Q: How can a binder grip a site where hydrophobic side chains lie among glutamates and glutamines, beside a β-strand whose backbone offers hydrogen bonds? That is the problem posed here by a bacterial DUF5615 domain-containing protein, and the binder is a nanobody.

Target: MIFWVDAQLPPNLADWLRRTFKVEAYALRELGLHDADDLEIFKRAQQEGIVLISKDSDFVELLLRQQPPPQLLWVTCGNTTNQRLEELFDEVFTQALQLLVEGHVVVELADKS

Starting nanobody: EVQLVESGGGVVQPGGSLRLSCAASGFTISIYTMHWVRQAPGKGPEWVSSISALGGRTLYADSVKGRFTISRDNSKNTLYLQMNSLRPEDTALYYCARTLFYRTVPDGPRPGYDYSSQGTLVTVSS

Modelled complex:
């Protein structure tokens, strides 16, 4: 399972995920996709085992139209500090990973309802 | 319009089998986790089974494990429940539901149903 971190998220998040959770992860910049639009990102991610991490609901709409892969970790916590975002991931990423391994296509990572 | 329509309910003797179908229209089930839920007369809803969108995970209530099998056919946009070794306590209105988002929380996931069907009656009696 390989995570692709969208450019709207902190660029160091991929490295932090690799170090903290020992998962394979890349910022889109590391993949040469820094300037790509959502459709190009989605098409490149149409590979088994790819999980997009993004705040953008456009990826939910793309999945509804074109089926998985990829899976999506959808970050809906709003505008927050990078530190708060890392705290949230630290709290719930292990659970999100389990849900993704179980074959759920969209896992929503939210702060509070 | 989003619809989920069940079929395959009816009256069956104890020990018998039924296969329920739940056909979706107005959306494709391929991205959704699908569920079977039942409601016995005078009781609240009871979760029966779930199948993940990718089909890698099936879950069953303890009361039905080994007797019921959930499956999906994304190409036919249809969810199934094979019910074997039926018992009188399986008598209920059976309905299907979908979940798009699995929301994380510090205490664990709290999946909800964002759409549920009307249901089909299964009666198990001699």
């Amino acid at each position: 399972m390989i995570f692709w971190v969208d450019a709207q998220l902190p660029p160091n998040l991929a490295d932090w995920l690799r170090r903290t959770f020992k998962v394979e992860a890349y910022a889109l910049r590391e993949l040469g996709l820094h300037d790509a639009d959502d459709l190009e990102i989605f098409k490149r991610a149409q590979q088994e085992g790819i999980v997009l991490i993004s705040k953008d609901s456009d990826f939910v709409e793309l999945l509804l139209r074109q089926q998985p892969p990829p899976q999506l970790l959808w970050v809906t916590c709003g505008n927050t500090t990078n530190q708060r975002l890392e705290e949230l991931f630290d709290e719930v990423f292990t659970q999100a990973l389990q849900l993704l391994v179980e074959g759920h296509v969209v896992v929503e990572l939210a702060d509070k309802s | 319009e989003v619809q989920l329509v069940e079929s395959g309910g009816g009256v069956v003797q104890p020990g018998g089998s039924l296969r329920l179908s739940c056909a979706a229209s107005g959306f494709t089930i391929s991205i959704y986790t699908m569920h079977w839920v039942r409601q016995a007369p005078g009781k609240g809803p009871e979760w029966v089974s779930s199948i993940s969108a990718l089909g890698g995970r099936t879950l069953y209530a303890d009361s039905v494990k080994g007797r019921f099998t959930i499956s999906r056919d994304n190409s036919k946009n249809t969810l199934y429940l094979q019910m074997n070794s039926l018992r009188p306590e399986d008598t209920a209105l059976y309905y299907c539901a979908r979940t798009l988002f699995y929301r994380t929380v510090p205490d664990g996931p709290r999946p909800g149903y964002d759409y549920s069907s009307q249901g089909t009656l299964v009666t198990v009696s001699s």

A: It has to cover nonpolar surface without stranding polar groups away from water. The starting design runs its third binding loop, CDR3, along that strand, while CDR1 and CDR2 meet a neighboring helix and loops. Every structure here, and every gain, loss or lack of change, is computed rather than measured. Numbering is sequential along each chain, with no antibody scheme.

Q: What does Gly56→Glu in the binder's CDR2 do?

A: It is expected to hurt. Gly56 has no steady contact with the target, and the glutamate design cannot be placed reliably, so contacts do not explain the loss. The loop may need glycine's backbone freedom.

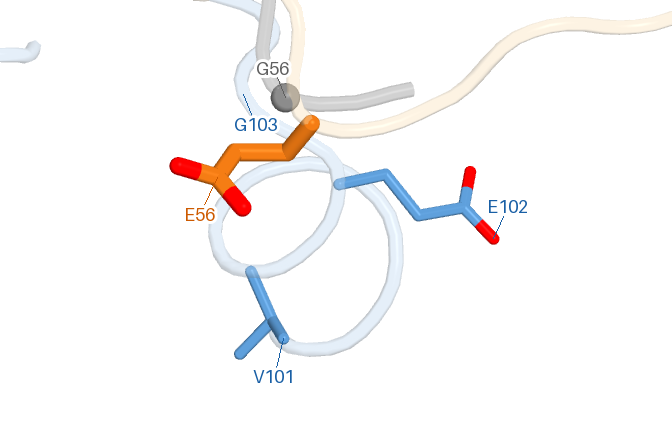
Gly56→Glu near target Val101, Glu102 and Gly103, with the old residue gray, the new one orange and the target's residues blue. The close-ups each come from a single predicted structure, whose polar contacts are dashed; the text goes by what most predictions agree on, which may be fewer bonds.

Q: What about Arg103→Tyr together with Gly108→Tyr in CDR3?

A: That design is a poorer predicted binder than the start. Binder Arg103 originally rests against target Glu108 and Ala110, while binder Gly108 grazes target Gln95. With both tyrosines, no dependable binding arrangement emerges. The rings may be hard to accommodate, but neither can be blamed alone.

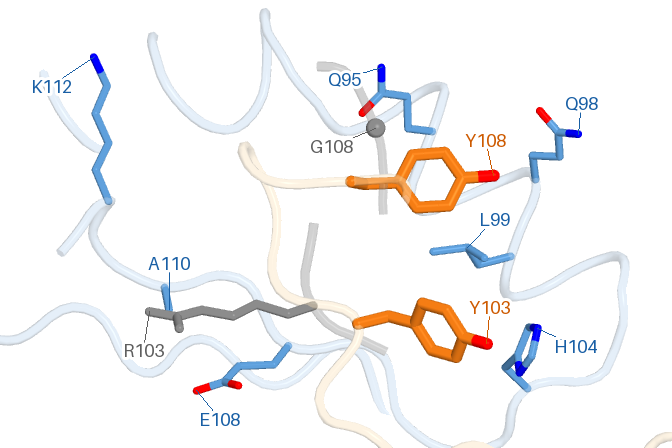
Arg103→Tyr and Gly108→Tyr, with target residues including Gln95, Glu108 and Ala110.

Q: How does Ser52→Asn in CDR2 fare?

A: The modelled interaction gets weaker. The serine hydrogen-bonds to the backbone of target Glu102 and sits against target Gly103. Asparagine's larger amide may not fit where the hydroxyl does, though this complex is too uncertain to show its contacts.

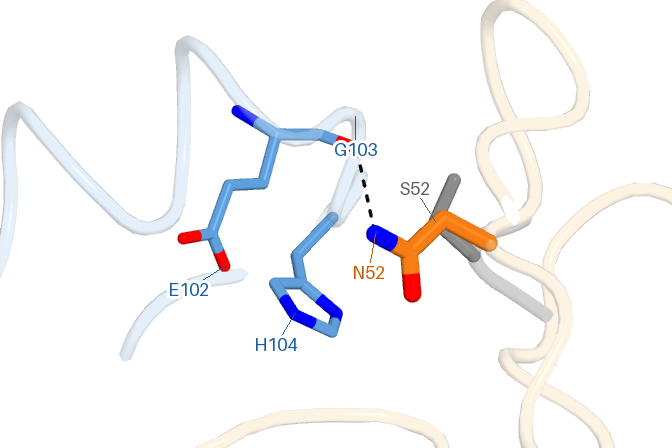
Ser52→Asn beside target Glu102, Gly103 and His104.

Q: And Thr104→Val in CDR3?

A: It is predicted to bind better, and becomes the best design so far, on which further swaps are built. Threonine touches target Val92, Gln95 and Ala96, and bonds to the target's Glu108 backbone through both its hydroxyl and its own backbone. Valine gives up the hydroxyl, keeps the Val92 contact and backbone bond, and also pairs with the backbone of target Ala110. A nonpolar group of similar shape probably suits this spot between helix and strand. Elsewhere, binder Pro106 reaches target Asp111, while binder Tyr32 leaves target Leu64.

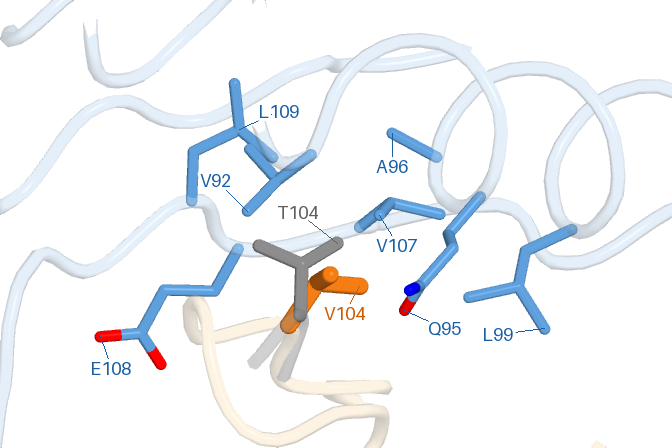
Thr104→Val, with target residues including Val92, Gln95, Ala96 and Glu108.

Q: What happens with Ser30→Leu in CDR1 plus Ser52→Gln?

A: The pair is predicted to destabilize the complex greatly. It removes the hydroxyls that link binder Ser30 to target Gln67 and binder Ser52 to the target's Glu102 backbone. The nanobody's placement becomes uncertain, and the two effects cannot be separated.

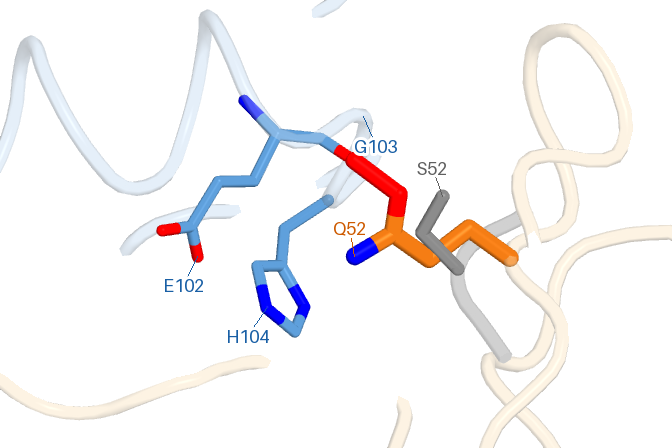
Ser52→Gln beside target Glu102, Gly103 and His104.

Q: How about Leu100→Val in CDR3?

A: This is a far poorer predicted binder. The leucine lies against Leu64 on a target helix. Shorter valine might reach it less well, but there is no trustworthy structure to confirm that.

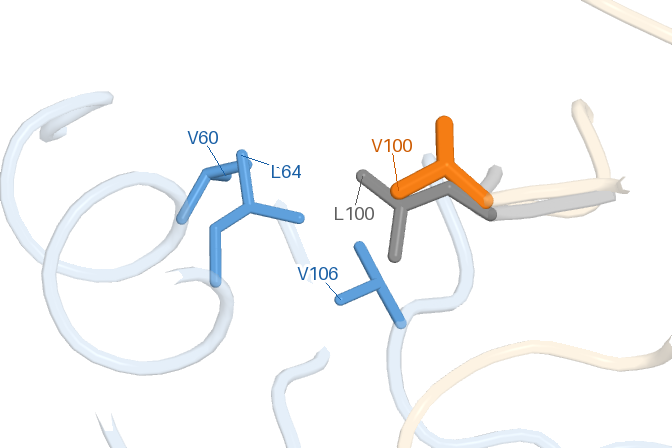
Leu100→Val near target Val60, Leu64 and Val106.

Q: And Leu100→Ile at the same position?

A: It too is predicted to bind much worse. Isoleucine still meets target Leu64 and adds target Val106, but binder Ile31 trades target Leu63 and Val105 for Gln67. Valine and isoleucine both branch next to the backbone, which suggests that leucine's shape matters here. Leu100 stays.

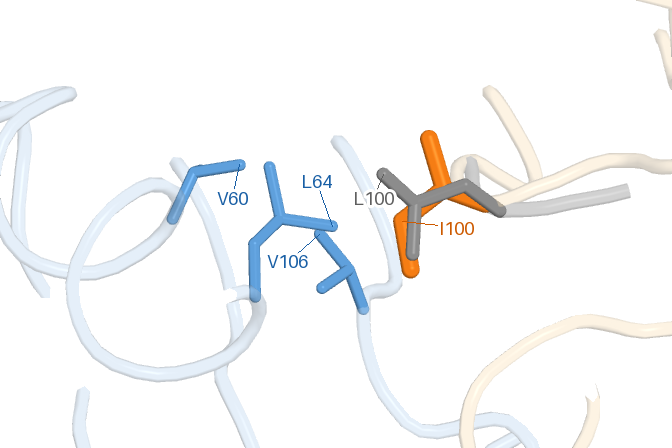
Leu100→Ile near target Val60, Leu64 and Val106.

Q: What does Ser52→Trp do?

A: The modelled interaction gets much weaker. Tryptophan covers target Glu102, Gly103 and His104 but lacks serine's hydrogen bond, and binder Ile31 loses target Leu63. A new salt bridge from binder Asp107 to target Lys112 does not make up the difference. All the replacements at this position are consistent with a need for a small hydroxyl-bearing side chain.

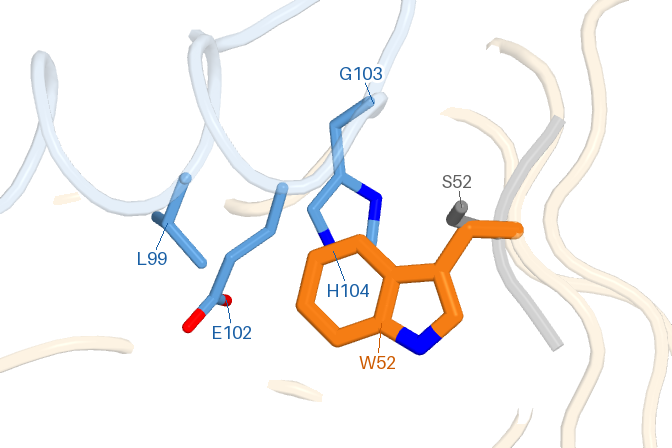
Ser52→Trp with target Leu99, Glu102, Gly103 and His104.

Q: What about combining Ile31→Leu in CDR1 with Pro109→Tyr in CDR3?

A: Together they are expected to hurt. Leucine keeps target Leu64 and Pro68 but exchanges nonpolar Leu63 and Val105 for Gln67, which loses its hydrogen bond with binder Ser30. Tyrosine retains proline's contact with target Gln95 and adds Leu99. Poorer CDR1 packing could be responsible, though neither swap is isolated.

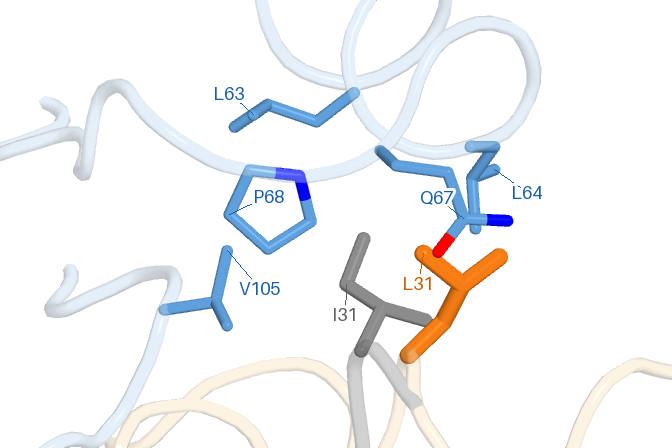
Ile31→Leu among target Leu63, Leu64, Gln67, Pro68 and Val105.

Q: How does Phe101→Ile in CDR3 turn out?

A: It gives a far better predicted binder, and joins Val104 in the best design so far. Phenylalanine touches target Val60, Trp74 and Val106, whereas isoleucine keeps only Trp74 and Val106. The contacts alone do not explain the gain. Perhaps a compact aliphatic group fits against these strand residues more comfortably than a broad, rigid ring.

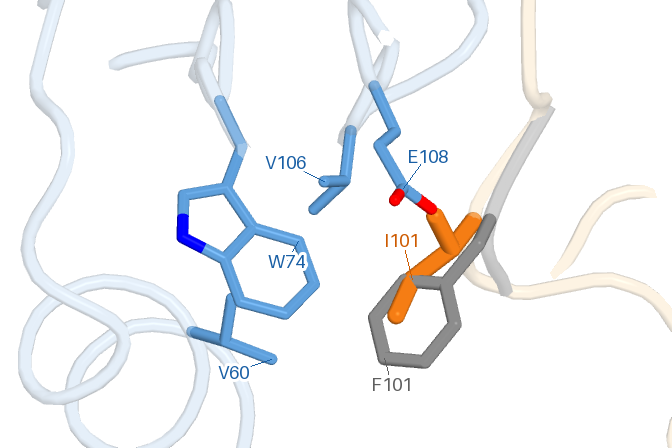
Phe101→Ile with target Val60, Trp74, Val106 and Glu108.

Q: And its neighbor, Tyr102→Trp?

A: Predicted binding is about the same, so tyrosine stays. Both rings lie against target Leu99 and His104, and both residues pair with the target backbone at Val106 and Glu108. Tryptophan adds a hydrogen bond to His104 without clear benefit, possibly because it merely replaces a bond to water.

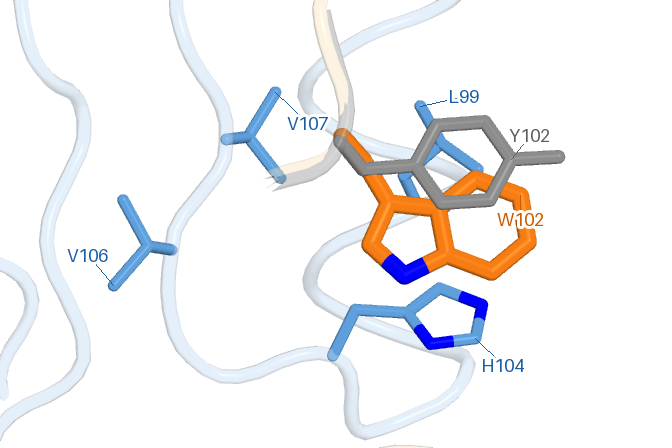
Tyr102→Trp with target Leu99, His104, Val106 and Val107.

Q: What comes of Gly112→Leu, farther along CDR3?

A: It is predicted to stabilize the complex, and is carried forward. Glycine has no lasting target contact, and leucine only brushes target Glu108. However, binder Leu100 now touches target Val105 and forms a backbone hydrogen bond with target Val106. The benefit may therefore be indirect, with leucine steadying the loop in a shape that matches the strand.

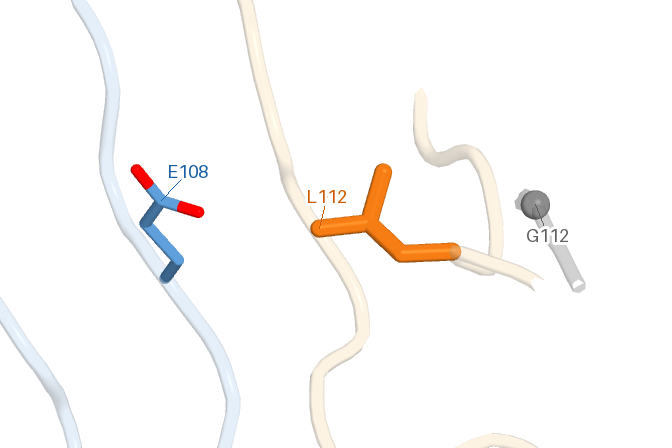
Gly112→Leu near target Glu108.

Q: What about Leu54→His in CDR2?

A: That swap is expected to hurt badly. Leucine nestles among target Pro68, Gln71, Gly103 and Val105. Histidine keeps the backbone bond to Gly103 and gains a hydrogen bond to target Glu48, but leaves Pro68 and Val105. Binder Arg57 gains a bond to the target's Val101 backbone, yet binder Ile31 loses Pro68 and binder Leu100 loses its new contacts. The added polar bonds seem a poor exchange for hydrophobic packing.

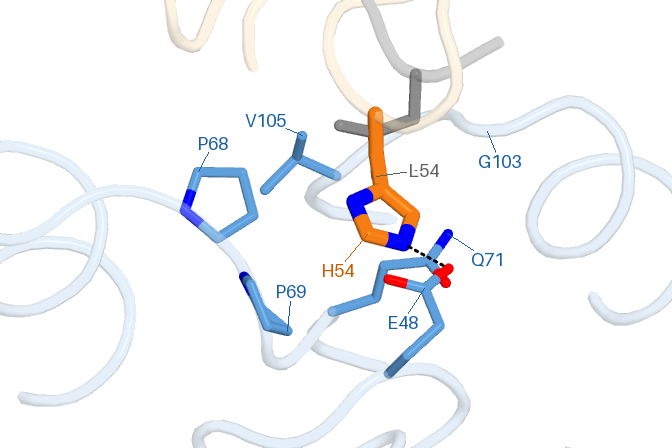
Leu54→His, with target residues including Glu48, Pro68, Gln71, Gly103 and Val105.

Q: What if Ile101→Phe puts the ring back, with Leu112 now present?

A: The design is predicted to bind far worse. Phenylalanine retains target Trp74 and Val106 and adds Glu108, but binder Leu100 loses its contact with target Val105 and its backbone bond to Val106. The ring may disturb the adjacent strand pairing. Isoleucine is favored in both settings and stays.

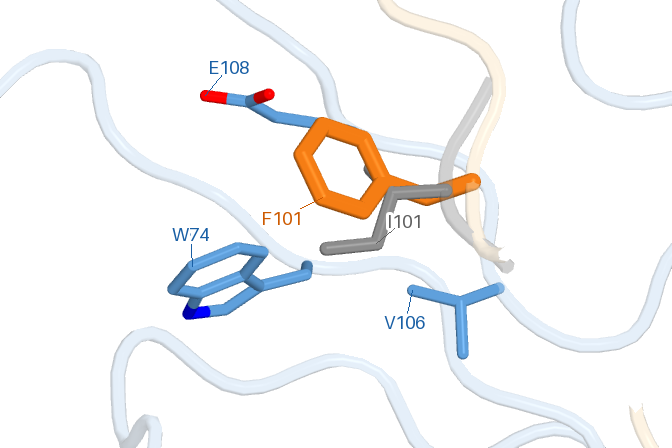
Ile101→Phe with target Trp74, Val106 and Glu108.

Q: How does Arg103→Leu compare?

A: The modelled interaction is essentially unchanged, and arginine is retained. Leucine still touches target Glu108 but forfeits arginine's salt bridge to it and the contact with target Ala110. Meanwhile, binder Val104 picks up target Leu109. The salt bridge may be worth little overall, since pairing charges means partly stripping them of water.

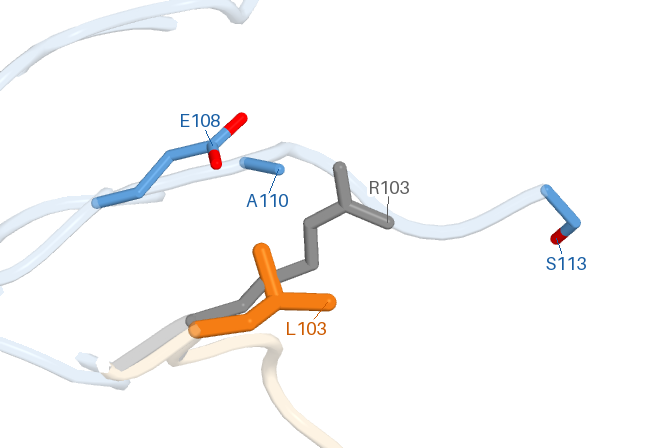
Arg103→Leu near target Glu108, Ala110 and Ser113.

Q: And Val104→Lys?

A: It is predicted to destabilize the complex severely. Lysine preserves the backbone bonds to target Glu108 and Ala110 and hydrogen-bonds to target Gln95, but loses valine's contact with target Val92. Taken with threonine, this suggests that the spot prefers a compact nonpolar side chain and accommodates a long, charged one poorly.

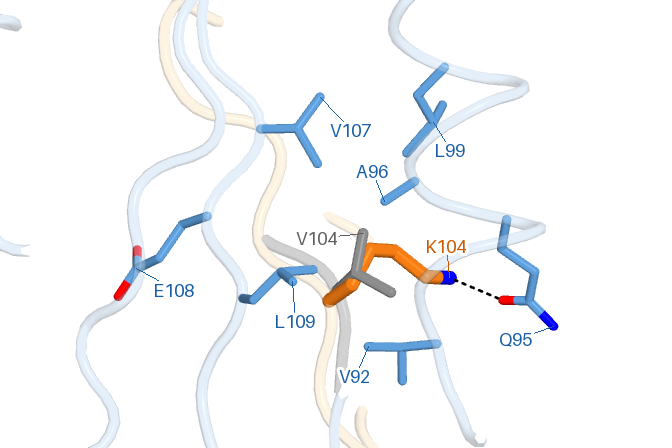
Val104→Lys, with target residues including Val92, Gln95 and Glu108.

Q: What does Ser30→Thr do?

A: It is expected to make little difference, so it is not kept. Serine hydrogen-bonds to target Gln67, while threonine only skims that residue. That bond appears dispensable.

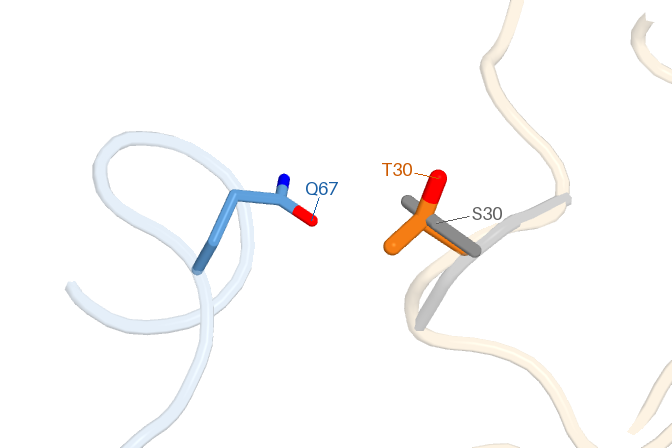
Ser30→Thr beside target Gln67.

Q: What about Ser30→Asp together with Val105→Thr in CDR3?

A: The modelled interaction gets stronger, making this the best design so far. Aspartate replaces serine's bond to target Gln67 with a glancing contact. Binder Val105 touches target Ala110, Lys112 and Ser113, whereas threonine keeps only Ala110, and neighboring binder Pro106 gains target Asp111 and Lys112. The loop may settle better against the target's tail, but the credit belongs to the pair.

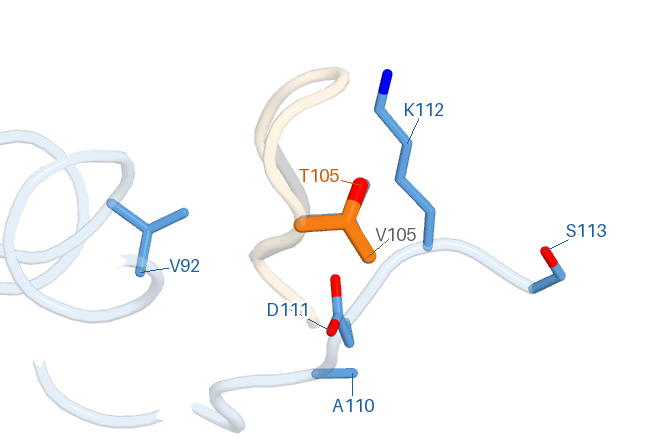
Val105→Thr with target Val92, Ala110, Asp111, Lys112 and Ser113.

Q: How does Leu54→Gly fare?

A: It makes a much poorer predicted binder. Leucine's packing against target Pro68, Gln71, Gly103 and Val105 disappears, along with its backbone bond to Gly103, and glycine holds no steady contact. As with histidine, the result points to leucine as a hydrophobic anchor.

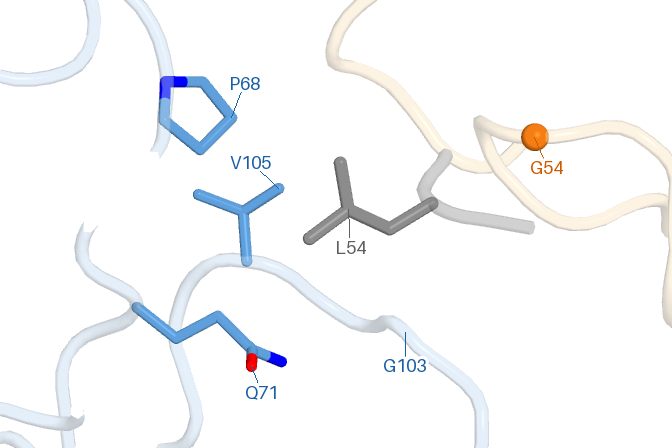
Leu54→Gly with target Pro68, Gln71, Gly103 and Val105.

Q: Which design comes out best overall?

A: The one carrying Ser30→Asp, Phe101→Ile, Thr104→Val, Val105→Thr and Gly112→Leu. It is predicted to bind far better than the start, with a confidently modelled interface.

Its sequence: EVQLVESGGGVVQPGGSLRLSCAASGFTIDIYTMHWVRQAPGKGPEWVSSISALGGRTLYADSVKGRFTISRDNSKNTLYLQMNSLRPEDTALYYCARTLIYRVTPDGPRPLYDYSSQGTLVTVSS

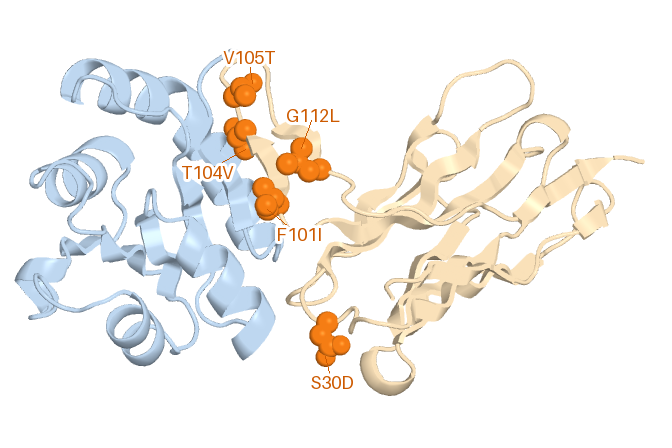
The whole final complex, with the target pale blue, the binder pale orange and side chains that differ from the start as orange spheres.

Q: So what does this target want from a binder?

A: The predictions favor a CDR3 whose backbone, at positions 100, 102 and 104, pairs with target Val106, Glu108 and Ala110. Along that stretch of the binder, they favor leucine at 100 against target Leu64, isoleucine at 101 against target Trp74 and Val106, tyrosine or tryptophan at 102 against target Leu99 and His104, and valine at 104 against target Val92. Binder Pro106 extends the packing, and Leu112 may support the loop.

In the other loops, they favor keeping binder Ser52 for its bond to the target backbone, and Leu54 and probably Ile31 for the nonpolar patch around target Pro68 and Val105. Binder positions 30 and 103 allow some variation, and Asp30 with Thr105 is favored as a pair.

They argue against glutamate at binder position 56, larger residues at 52, histidine or glycine at 54, branching next to the backbone at 100, phenylalanine at 101 and lysine at 104. Overall, they favor well-fitted nonpolar side chains and intact backbone pairing over added bulk or extra side-chain hydrogen bonds.